Designing a nanobody against a carboxymuconolactone decarboxylase family protein

The target, a carboxymuconolactone decarboxylase family protein from an Alphaproteobacteria bacterium: MNRWLLTKLLEWGKTQIGDVNMDYAYHLRDVAPSRLWRFSMIKVVEGNRKFTPADAYHTAGMAAAMVEDCGPCVQIHVNLALKDGVGADVLRALAARQLDKVPPHVALAFRYGEAVSRGEMADDMRDAIRKLWGEKGLIELAFVIATARFYPGLKRGLGFAHTCERVVVNDRVTPTAKVA

The starting nanobody, numbered sequentially along its chain: QVQLVESGGGSVQAGGSLRLSCAASGNILDFFGMGWFRQGPGKEREGVASILPKVGLTYYTDSVKGRFTISQDNAKNTIYLQMNSLKPEDTAMYFCAGTKNPRVSTRYASDMAYWGRGTQVTVSS

This is the structural model for those sequences.
């Protein structure tokens, strides 16, 4: 795969997700460029949000990243949520795991993302999600959780992991709650 | 077209209680979200409490948490707002609202597609 083209892909990616650590991706460009190209298809596998509200969708992914203790991953989900119109007050509350301060469907999505990421029982949460957003909505949340967990696992395997201590929401630094 | 009709408003002294009702002309389980909004003099319409009828999950704005309770009676296709420990600041026109759109948060007036005419709540000091 062309190194120049992969560099343009990574630079474009940075414009979409913000100023987060991407050293592992540049490492893949240099050492295993075909892996980086295939890696870029994870967003295609994740798909687009069509059946769930933006706040629930990004919350499920954010919760998964928080369970995985990946600071840059959580920051990416916050940045994308802001771009998709999710309120900063909701994101700050989620970062602090103040689920009584968010809408009830957002709290549900957070607990679902946590439970799935920990391998815990989620049957009642799946049933509620189906009633709210149908089977297609459930699949949509399951995929965003799964893809959110791909990046921390890869980073740990490559030795590029970063812990999650805080997140920035609209220029305000917010300590993150430990969910593991 | 589903209609929402509020009742139970009135005047009460501070510390008192009122119970608002919102009767739907159709099945409330067809709604993704229902809730209560209020608009005080010279203020924007704000969310007070919401419920997701299919699953019974609830949300409250901070200023009413612990004092107000939203509930539903599926057999009567009605939601309620039990308002306890009322304060003069709670004085407003209260509106029942609903949405069938499962892609919205239900926290904001712009999320709602169905509105009642409103019922006045006045809390005197």
């Amino acid at each position: 795969m062309n190194r120049w083209l992969l560099t343009k892909l990574l630079e474009w990616g940075k414009t979409q997700i913000g100023d987060v650590n991407m050293d592992y991706a540049y490492h893949l460009r240099d050492v295993a460029p075909s892996r980086l190209w295939r890696f870029s298809m994870i967003k295609v596998v994740e798909g687009n949000r069509k059946f769930t509200p933006a706040d629930a969708y990004h919350t499920a992914g954010m919760a998964a990243a928080m369970v995985e203790d990946c600071g840059p991953c959580v920051q990416i989900h916050v940045n994308l949520a802001l771009k998709d119109g999710v309120g900063a007050d909701v994101l700050r509350a989620l970062a602090a795991r103040q689920l009584d301060k968010v809408p009830p469907h957002v709290a549900l999505a957070f607990r679902y993302g946590e439970a799935v990421s920990r391998g815990e029982m989620a049957d009642d949460m799946r049933d509620a999600i189906r009633k709210l957003w149908g089977e297609k909505g459930l699949i949509e949340l399951a995929f965003v959780i799964a893809t959110a967990r791909f990046y921390p696992g890869l980073k740990r395997g490559l030795g590029f992991a970063h812990t999650c201590e805080r997140v920035v929401v609209n220029d305000r630094v917010t300590p993150t709650a430990k969910v593991a | 077209q589903v209609q929402l009709v509020e009742s139970g408003g009135g005047s009460v002294q501070a510390g008192g209680s009122l119970r608002l009702s919102c009767a739907a002309s159709g099945n409330i389980l067809d709604f993704f979200g229902m809730g209560w909004f209020r608009q005080g003099p010279g203020k924007e319409r704000e969310g007070v409490a919401s419920i997701l009828p299919k699953v019974g999950l609830t949300y409250y704005t901070d200023s009413v948490k612990g004092r107000f309770t939203i509930s539903q009676d599926n057999a009567k296709n009605t939601i309620y707002l039990q308002m306890n420990s009322l304060k003069p600041e709670d004085t407003a026109m209260y509106f029942c609202a609903g949405t069938k759109n499962p892609r919205v948060s239900t926290r904001y007036a712009s999320d709602m597609a169905y509105w009642g005419r409103g019922t006045q709540v006045t809390v005197s000091s």

All structures here are computer models, and every effect on binding is predicted from them rather than measured.

1. Is this binder improved by S105→N? It appears not; predicted binding worsens sharply. The CDR3 serine only grazes the target's D55, P103 and H105, yet with asparagine no reliable complex emerges. Light contact may conceal a tight space where a slightly longer side chain cannot fit.

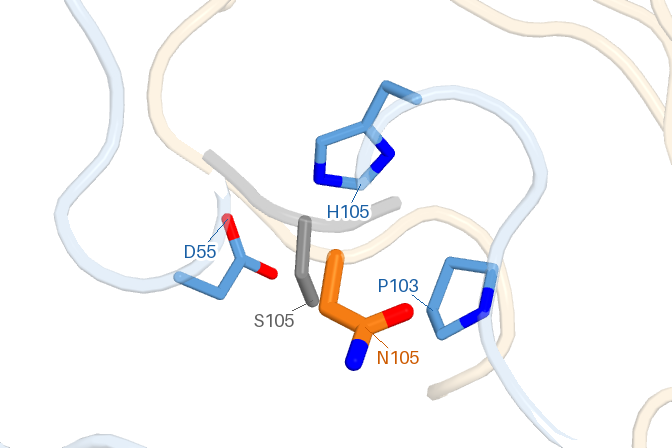
S105→N beside target D55, P103 and H105, with the old side chain gray, the new one orange and target residues blue. Here and below, any dashes link polar atoms that lie close in one sampled model; only those that persist from model to model count as bonds in the text.

2. Does L52→V/P102→Y/V104→M favor or disfavor binding? It strongly disfavors predicted binding. In the baseline, CDR2's L52 rests on target P104, H105 and L132. In CDR3, P102 makes a backbone hydrogen bond to target W133, and V104 skims target P53 and H105. The candidate has no dependable pose, and the blame cannot be divided among its substitutions.

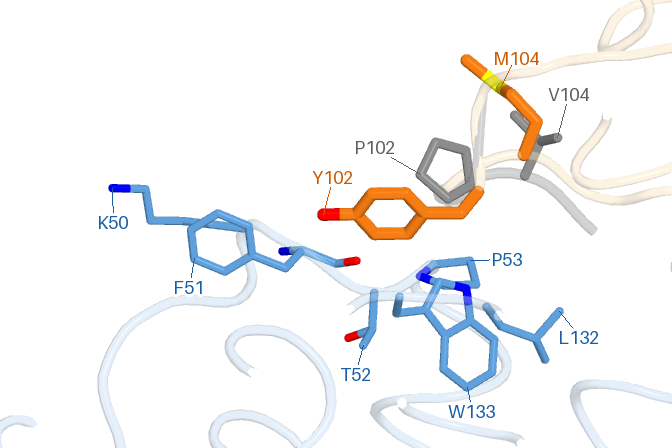
P102→Y/V104→M laid onto the earlier pose, with target K50 to P53, L132 and W133.

3. What does V55→Y do to the binder's affinity? It is predicted to lower it greatly. This CDR2 valine nestles against the target's helical residues A128, K131 and L132. With tyrosine the binder finds no convincing placement, which suggests that the site suits a compact aliphatic group better than a large ring.

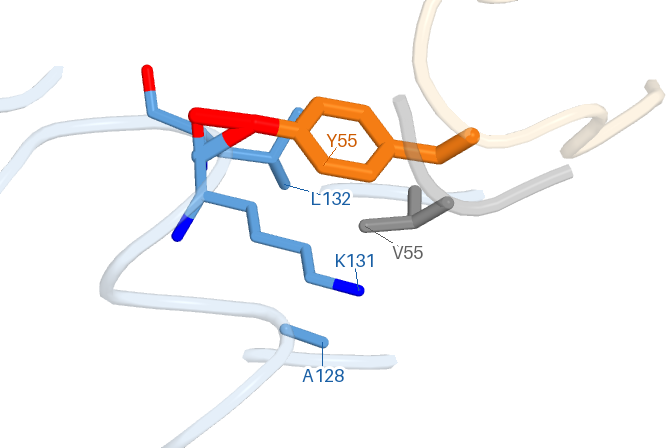
V55→Y with target A128, K131 and L132.

4. Is the Y59→F candidate a weaker or stronger partner? Much weaker, the prediction says. CDR2's Y59 lies along target V102, P103 and P104. Phenylalanine keeps the ring and drops only the hydroxyl, yet the pose becomes uncertain. The hydroxyl seems to matter, although the contacts show no hydrogen bond to explain why.

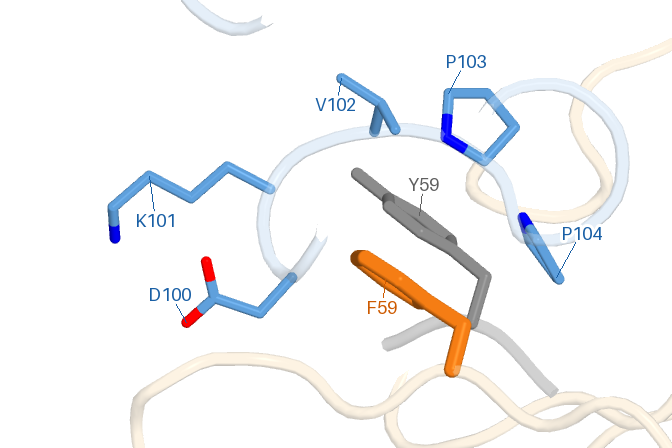
Y59→F with target D100 to P104.

5. What is the expected affinity change for S105→H? A large decrease. Like asparagine, histidine leaves no trustworthy complex. Both are polar and both are bigger than serine, so size is the likelier problem beside target D55, P103 and H105.

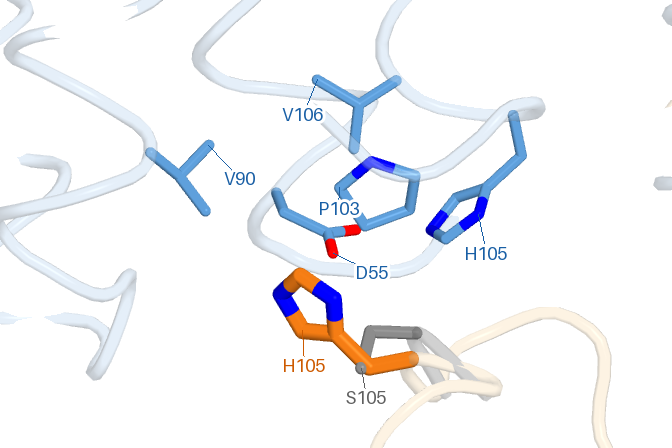
S105→H laid onto the earlier pose, with target D55, V90, P103, H105 and V106.

6. Does R103→L improve the binder? It appears so; predicted binding strengthens. The CDR3 arginine leans on target K50 and hydrogen-bonds to its backbone, but also brings a positive charge near target R49. Leucine instead settles against F51, T52 and P53 in the same target loop. Relief from repulsion and new nonpolar packing probably outweigh the lost bond. This candidate becomes the baseline.

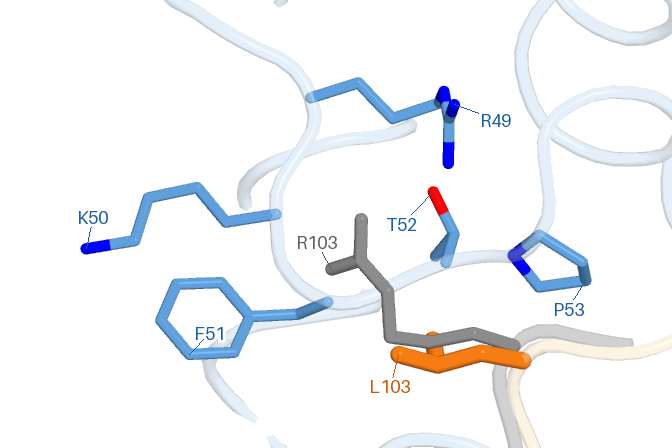
R103→L with target R49 to P53.

7. Is binding favored or disfavored by L57→V/Y59→S/L103→F? It is heavily disfavored in the model, with no secure pose. The shortened CDR2 side chains are those that cover target L108 (binder L57) and target V102 and P104 (binder Y59), while a ring replaces the leucine on target F51 to P53. Lost packing or crowding could each be responsible.

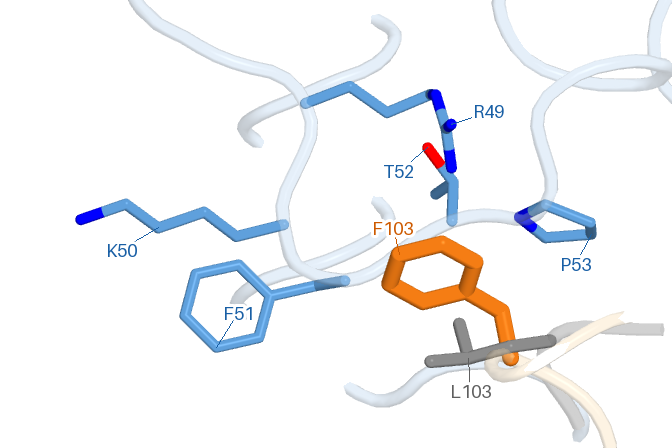
L103→F with target R49 to P53.

8. How does V104→S affect affinity? It raises predicted affinity. Valine and serine both just brush target P53 and H105, so the contacts do not explain the gain. A small polar residue may simply suit a CDR3 position that buries little against the target. S104 joins the baseline.

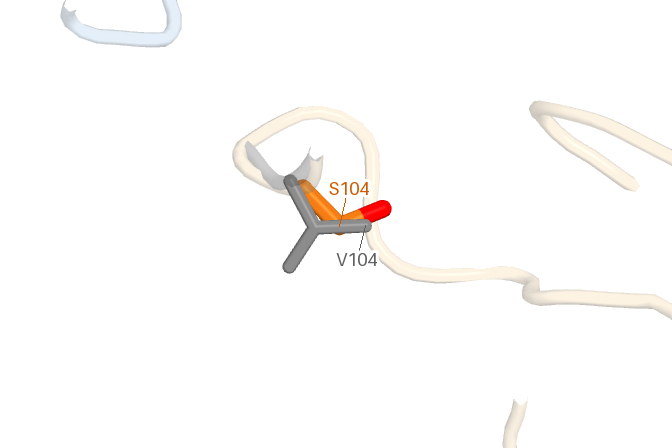
V104→S, with no target residue near enough to draw.

9. Does F32→L/L52→M/L103→E make a weaker or stronger partner? A far weaker one, it appears, with no credible modelled complex. CDR1's F32 and CDR2's L52 share target H105 and L132, and F32 also reaches target W133. The candidate reshapes this hydrophobic cluster and puts a charge where binder L103 meets target F51 to P53. Either change could be costly.

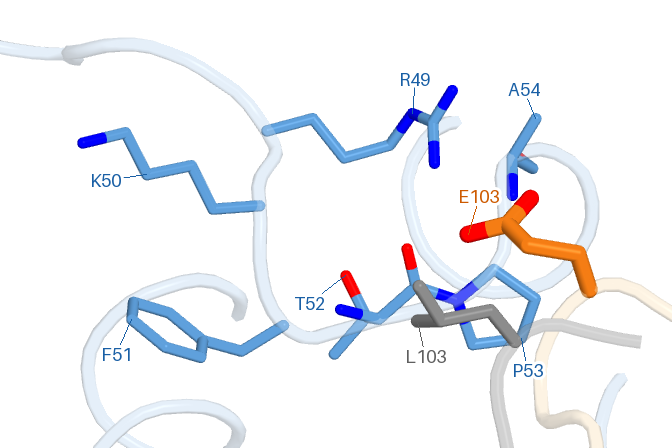
L103→E laid onto the earlier pose, with target R49 to A54.

10. What change in affinity is expected from G33→A? An increase. Neither glycine nor alanine at this CDR1 position keeps contact with the target, but the binder's T106 now packs against target H105. Alanine restricts the backbone more than glycine and may help position the neighboring loops. A33 is carried forward.

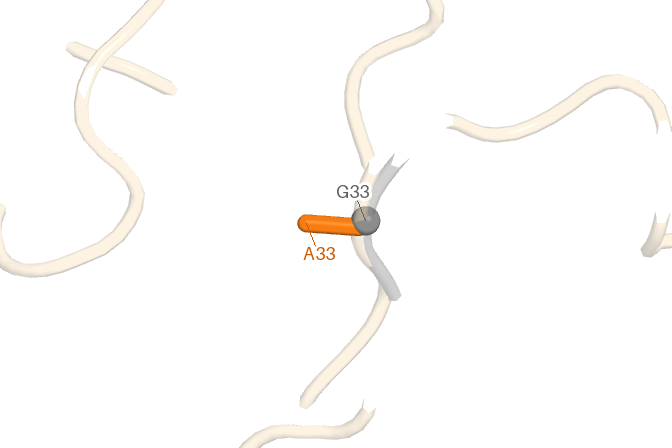
G33→A, with no target residue within drawing range.

11. Is the binder improved by Y59→E/S104→D/Y108→I? It appears not; computed binding falls steeply. Binder Y59 spans target D100, K101, V102 and P104, whereas glutamate reaches only P103 and P104. In CDR3, D104 loses its light touch on the target, and I108 cannot make the tyrosine's hydrogen bond to target D89. The binder also loses R107's salt bridge to D89 and T106's contact with target H105, so the damage is widespread.

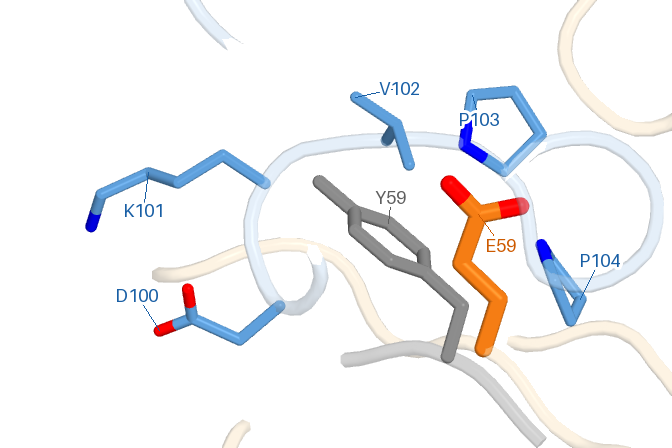
Y59→E with target D100 to P104.

12. Does L57→I/L103→R/S104→T favor binding or disfavor it? It disfavors it markedly in the prediction, leaving the pose unresolved. The binder's 57, which rests on target L108, and its 104 both become branched next to the backbone, and arginine returns to 103. Renewed repulsion from target R49 would fit the earlier result, but it is not isolated here.

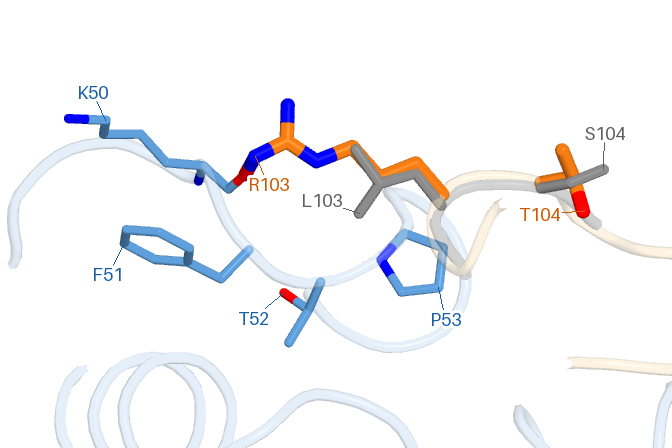
L103→R/S104→T with target K50 to P53.

13. What does S104→F/T106→G/R107→D do to affinity? It lowers the predicted affinity. Binder F104 gains packing and a backbone hydrogen bond with target H105, but G106 gives up that histidine and only grazes target D55. D107 loses the arginine's salt bridge to target D89, its packing on V90 and its hydrogen bond to the K101 backbone. New contacts from binder S105 to target D55 and binder Y108 to target P103 apparently do not compensate.

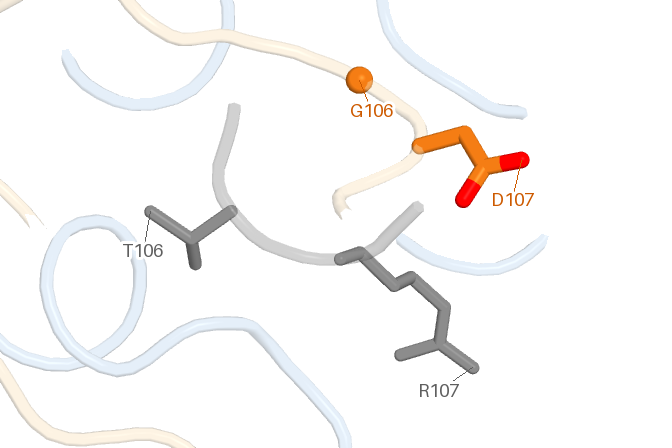
T106→G/R107→D, with the old binder laid onto the new pose and no target residue close enough to draw.

14. Is T99→V/T106→S/R107→V a weaker or stronger partner? Stronger, by prediction. All these substitutions lie in CDR3, where position 99 has no steady target contact before or after. S106 still packs on target H105 and adds a hydrogen bond to it. V107 abandons the arginine's contacts, salt bridge included, and joins binder Y108 against target P103, while binder L103 slips off target P53. Nonpolar cover on P103 and the new bond plausibly repay the losses, though no single substitution can take the credit. All enter the baseline.

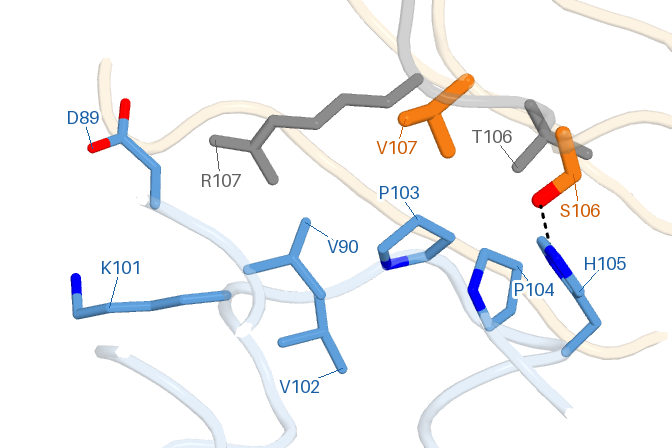
T106→S/R107→V with target D89, V90 and K101 to H105.

15. What is the expected affinity change for V55→I? None to speak of. Isoleucine meets the same target A128, K131 and L132, while binder L57 loses touch with target L108. The site seems to accept one extra carbon, though not tyrosine's bulk. The baseline keeps valine.

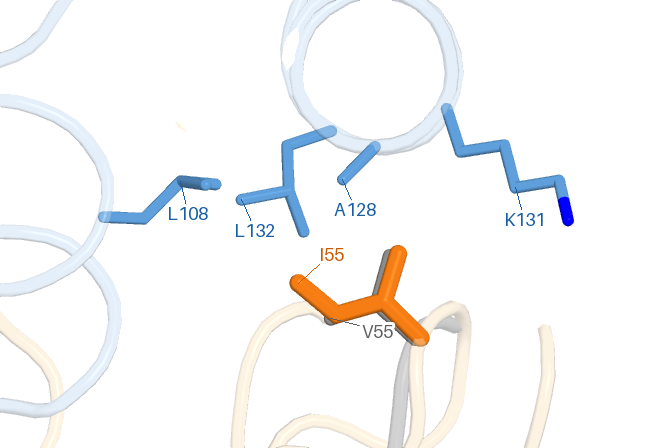
V55→I with target L108, A128, K131 and L132.

16. Does F32→Y/L52→F/S104→L improve this binder? It appears not; modelled binding is much worse. Binder Y32 gains a hydrogen bond to target W133 but leaves H105, F52 keeps the leucine's partners, and L104 skims only target P53. Nearby, binder L57 and Y59 shift off target L108, K101 and V102 and onto P104 and P103 respectively. The added bulk may push CDR2 out of place.

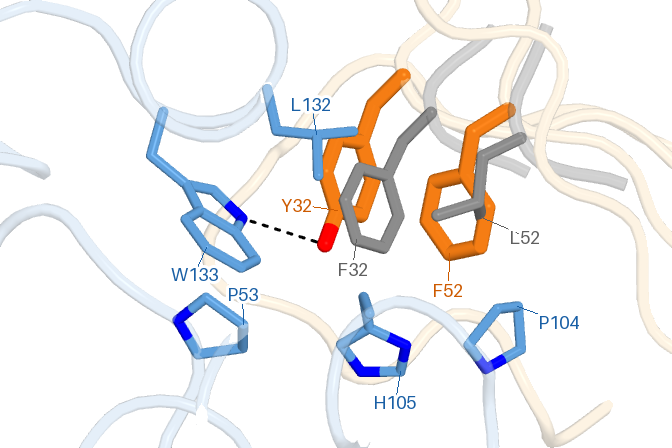
F32→Y/L52→F with target P53, P104, H105, L132 and W133.

17. Does P102→K/L103→Y/V107→M favor or disfavor binding? It is predicted to disfavor it greatly. Each new residue keeps its target partners: K102 holds the backbone bond to W133 and adds packing, Y103 lies on F51 and T52, and M107 on P103. However, binder S106 loses its hydrogen bond to target H105, and binder Y108 leaves target P103. Larger side chains and the loss of proline's rigidity may distort CDR3.

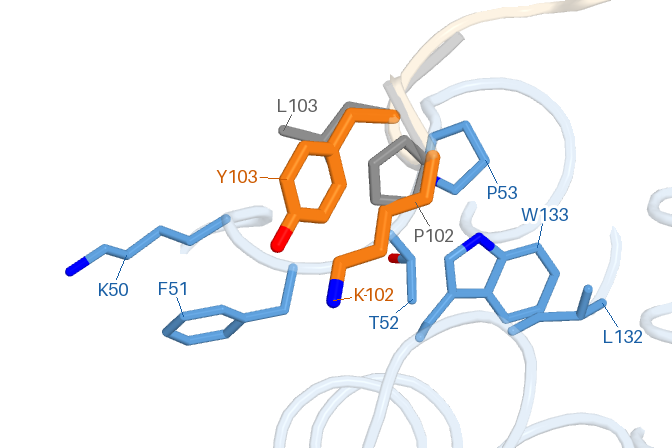
P102→K/L103→Y with target K50 to P53, L132 and W133.

18. What does S106→W do to affinity? The computed affinity drops a long way. Tryptophan still hydrogen-bonds to target H105 and spreads over target P103 and P104 as well, but binder Y108 loses its hold on P103. The big ring probably crowds its neighbors, so touching more of the target need not mean fitting it better.

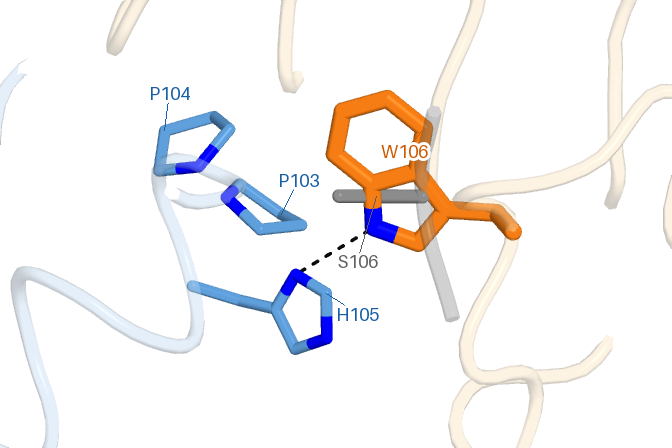
S106→W with target P103, P104 and H105.

The best design is candidate 14, which carries G33→A/T99→V/R103→L/V104→S/T106→S/R107→V. It has a confidently modelled interface and is predicted to bind far better than the starting nanobody.

Its sequence: QVQLVESGGGSVQAGGSLRLSCAASGNILDFFAMGWFRQGPGKEREGVASILPKVGLTYYTDSVKGRFTISQDNAKNTIYLQMNSLKPEDTAMYFCAGVKNPLSSSVYASDMAYWGRGTQVTVSS

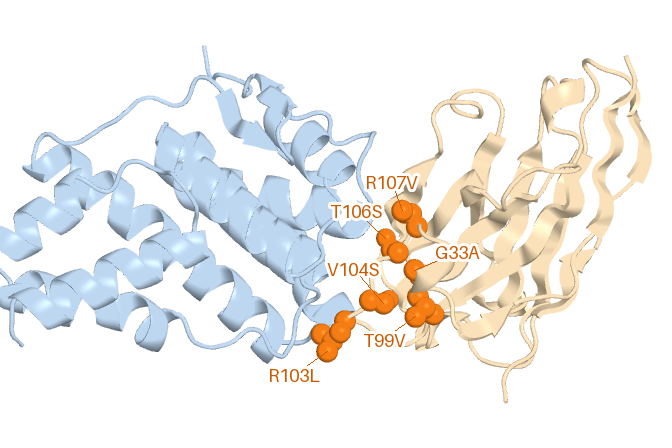
The final complex, with the target pale blue, the binder pale orange and the side chains that differ from the start as orange spheres.

The predictions favor a binder that keeps a closely fitted hydrophobic surface on the target's helices. Binder F32 and L52 together cover target P104, H105, L132 and W133, and binder L57 meets target L108. Valine or isoleucine at binder 55 fits against target A128, K131 and L132, with binder K54 alongside. The target's D100 to P104 stretch takes binder Y59, hydroxyl included, while framework residues D62 and K65 form salt bridges with target K101 and D100 respectively.

In CDR3, the favored design keeps P102's backbone bond to target W133 and places leucine at 103 on target F51 and T52. Serines occupy 104 to 106, with S105 hydrogen-bonding to target D55 and S106 to target H105. Binder V107 and Y108 cover target P103, and alanine at binder 33 seems to help indirectly.

The predictions argue against positive charge near target R49, larger residues at binder 105, big rings at 55 or 106, and phenylalanine at 59. Candidates that alter binder 32, 52, 57 or 102 also fare poorly, though those positions only ever change in combination with others.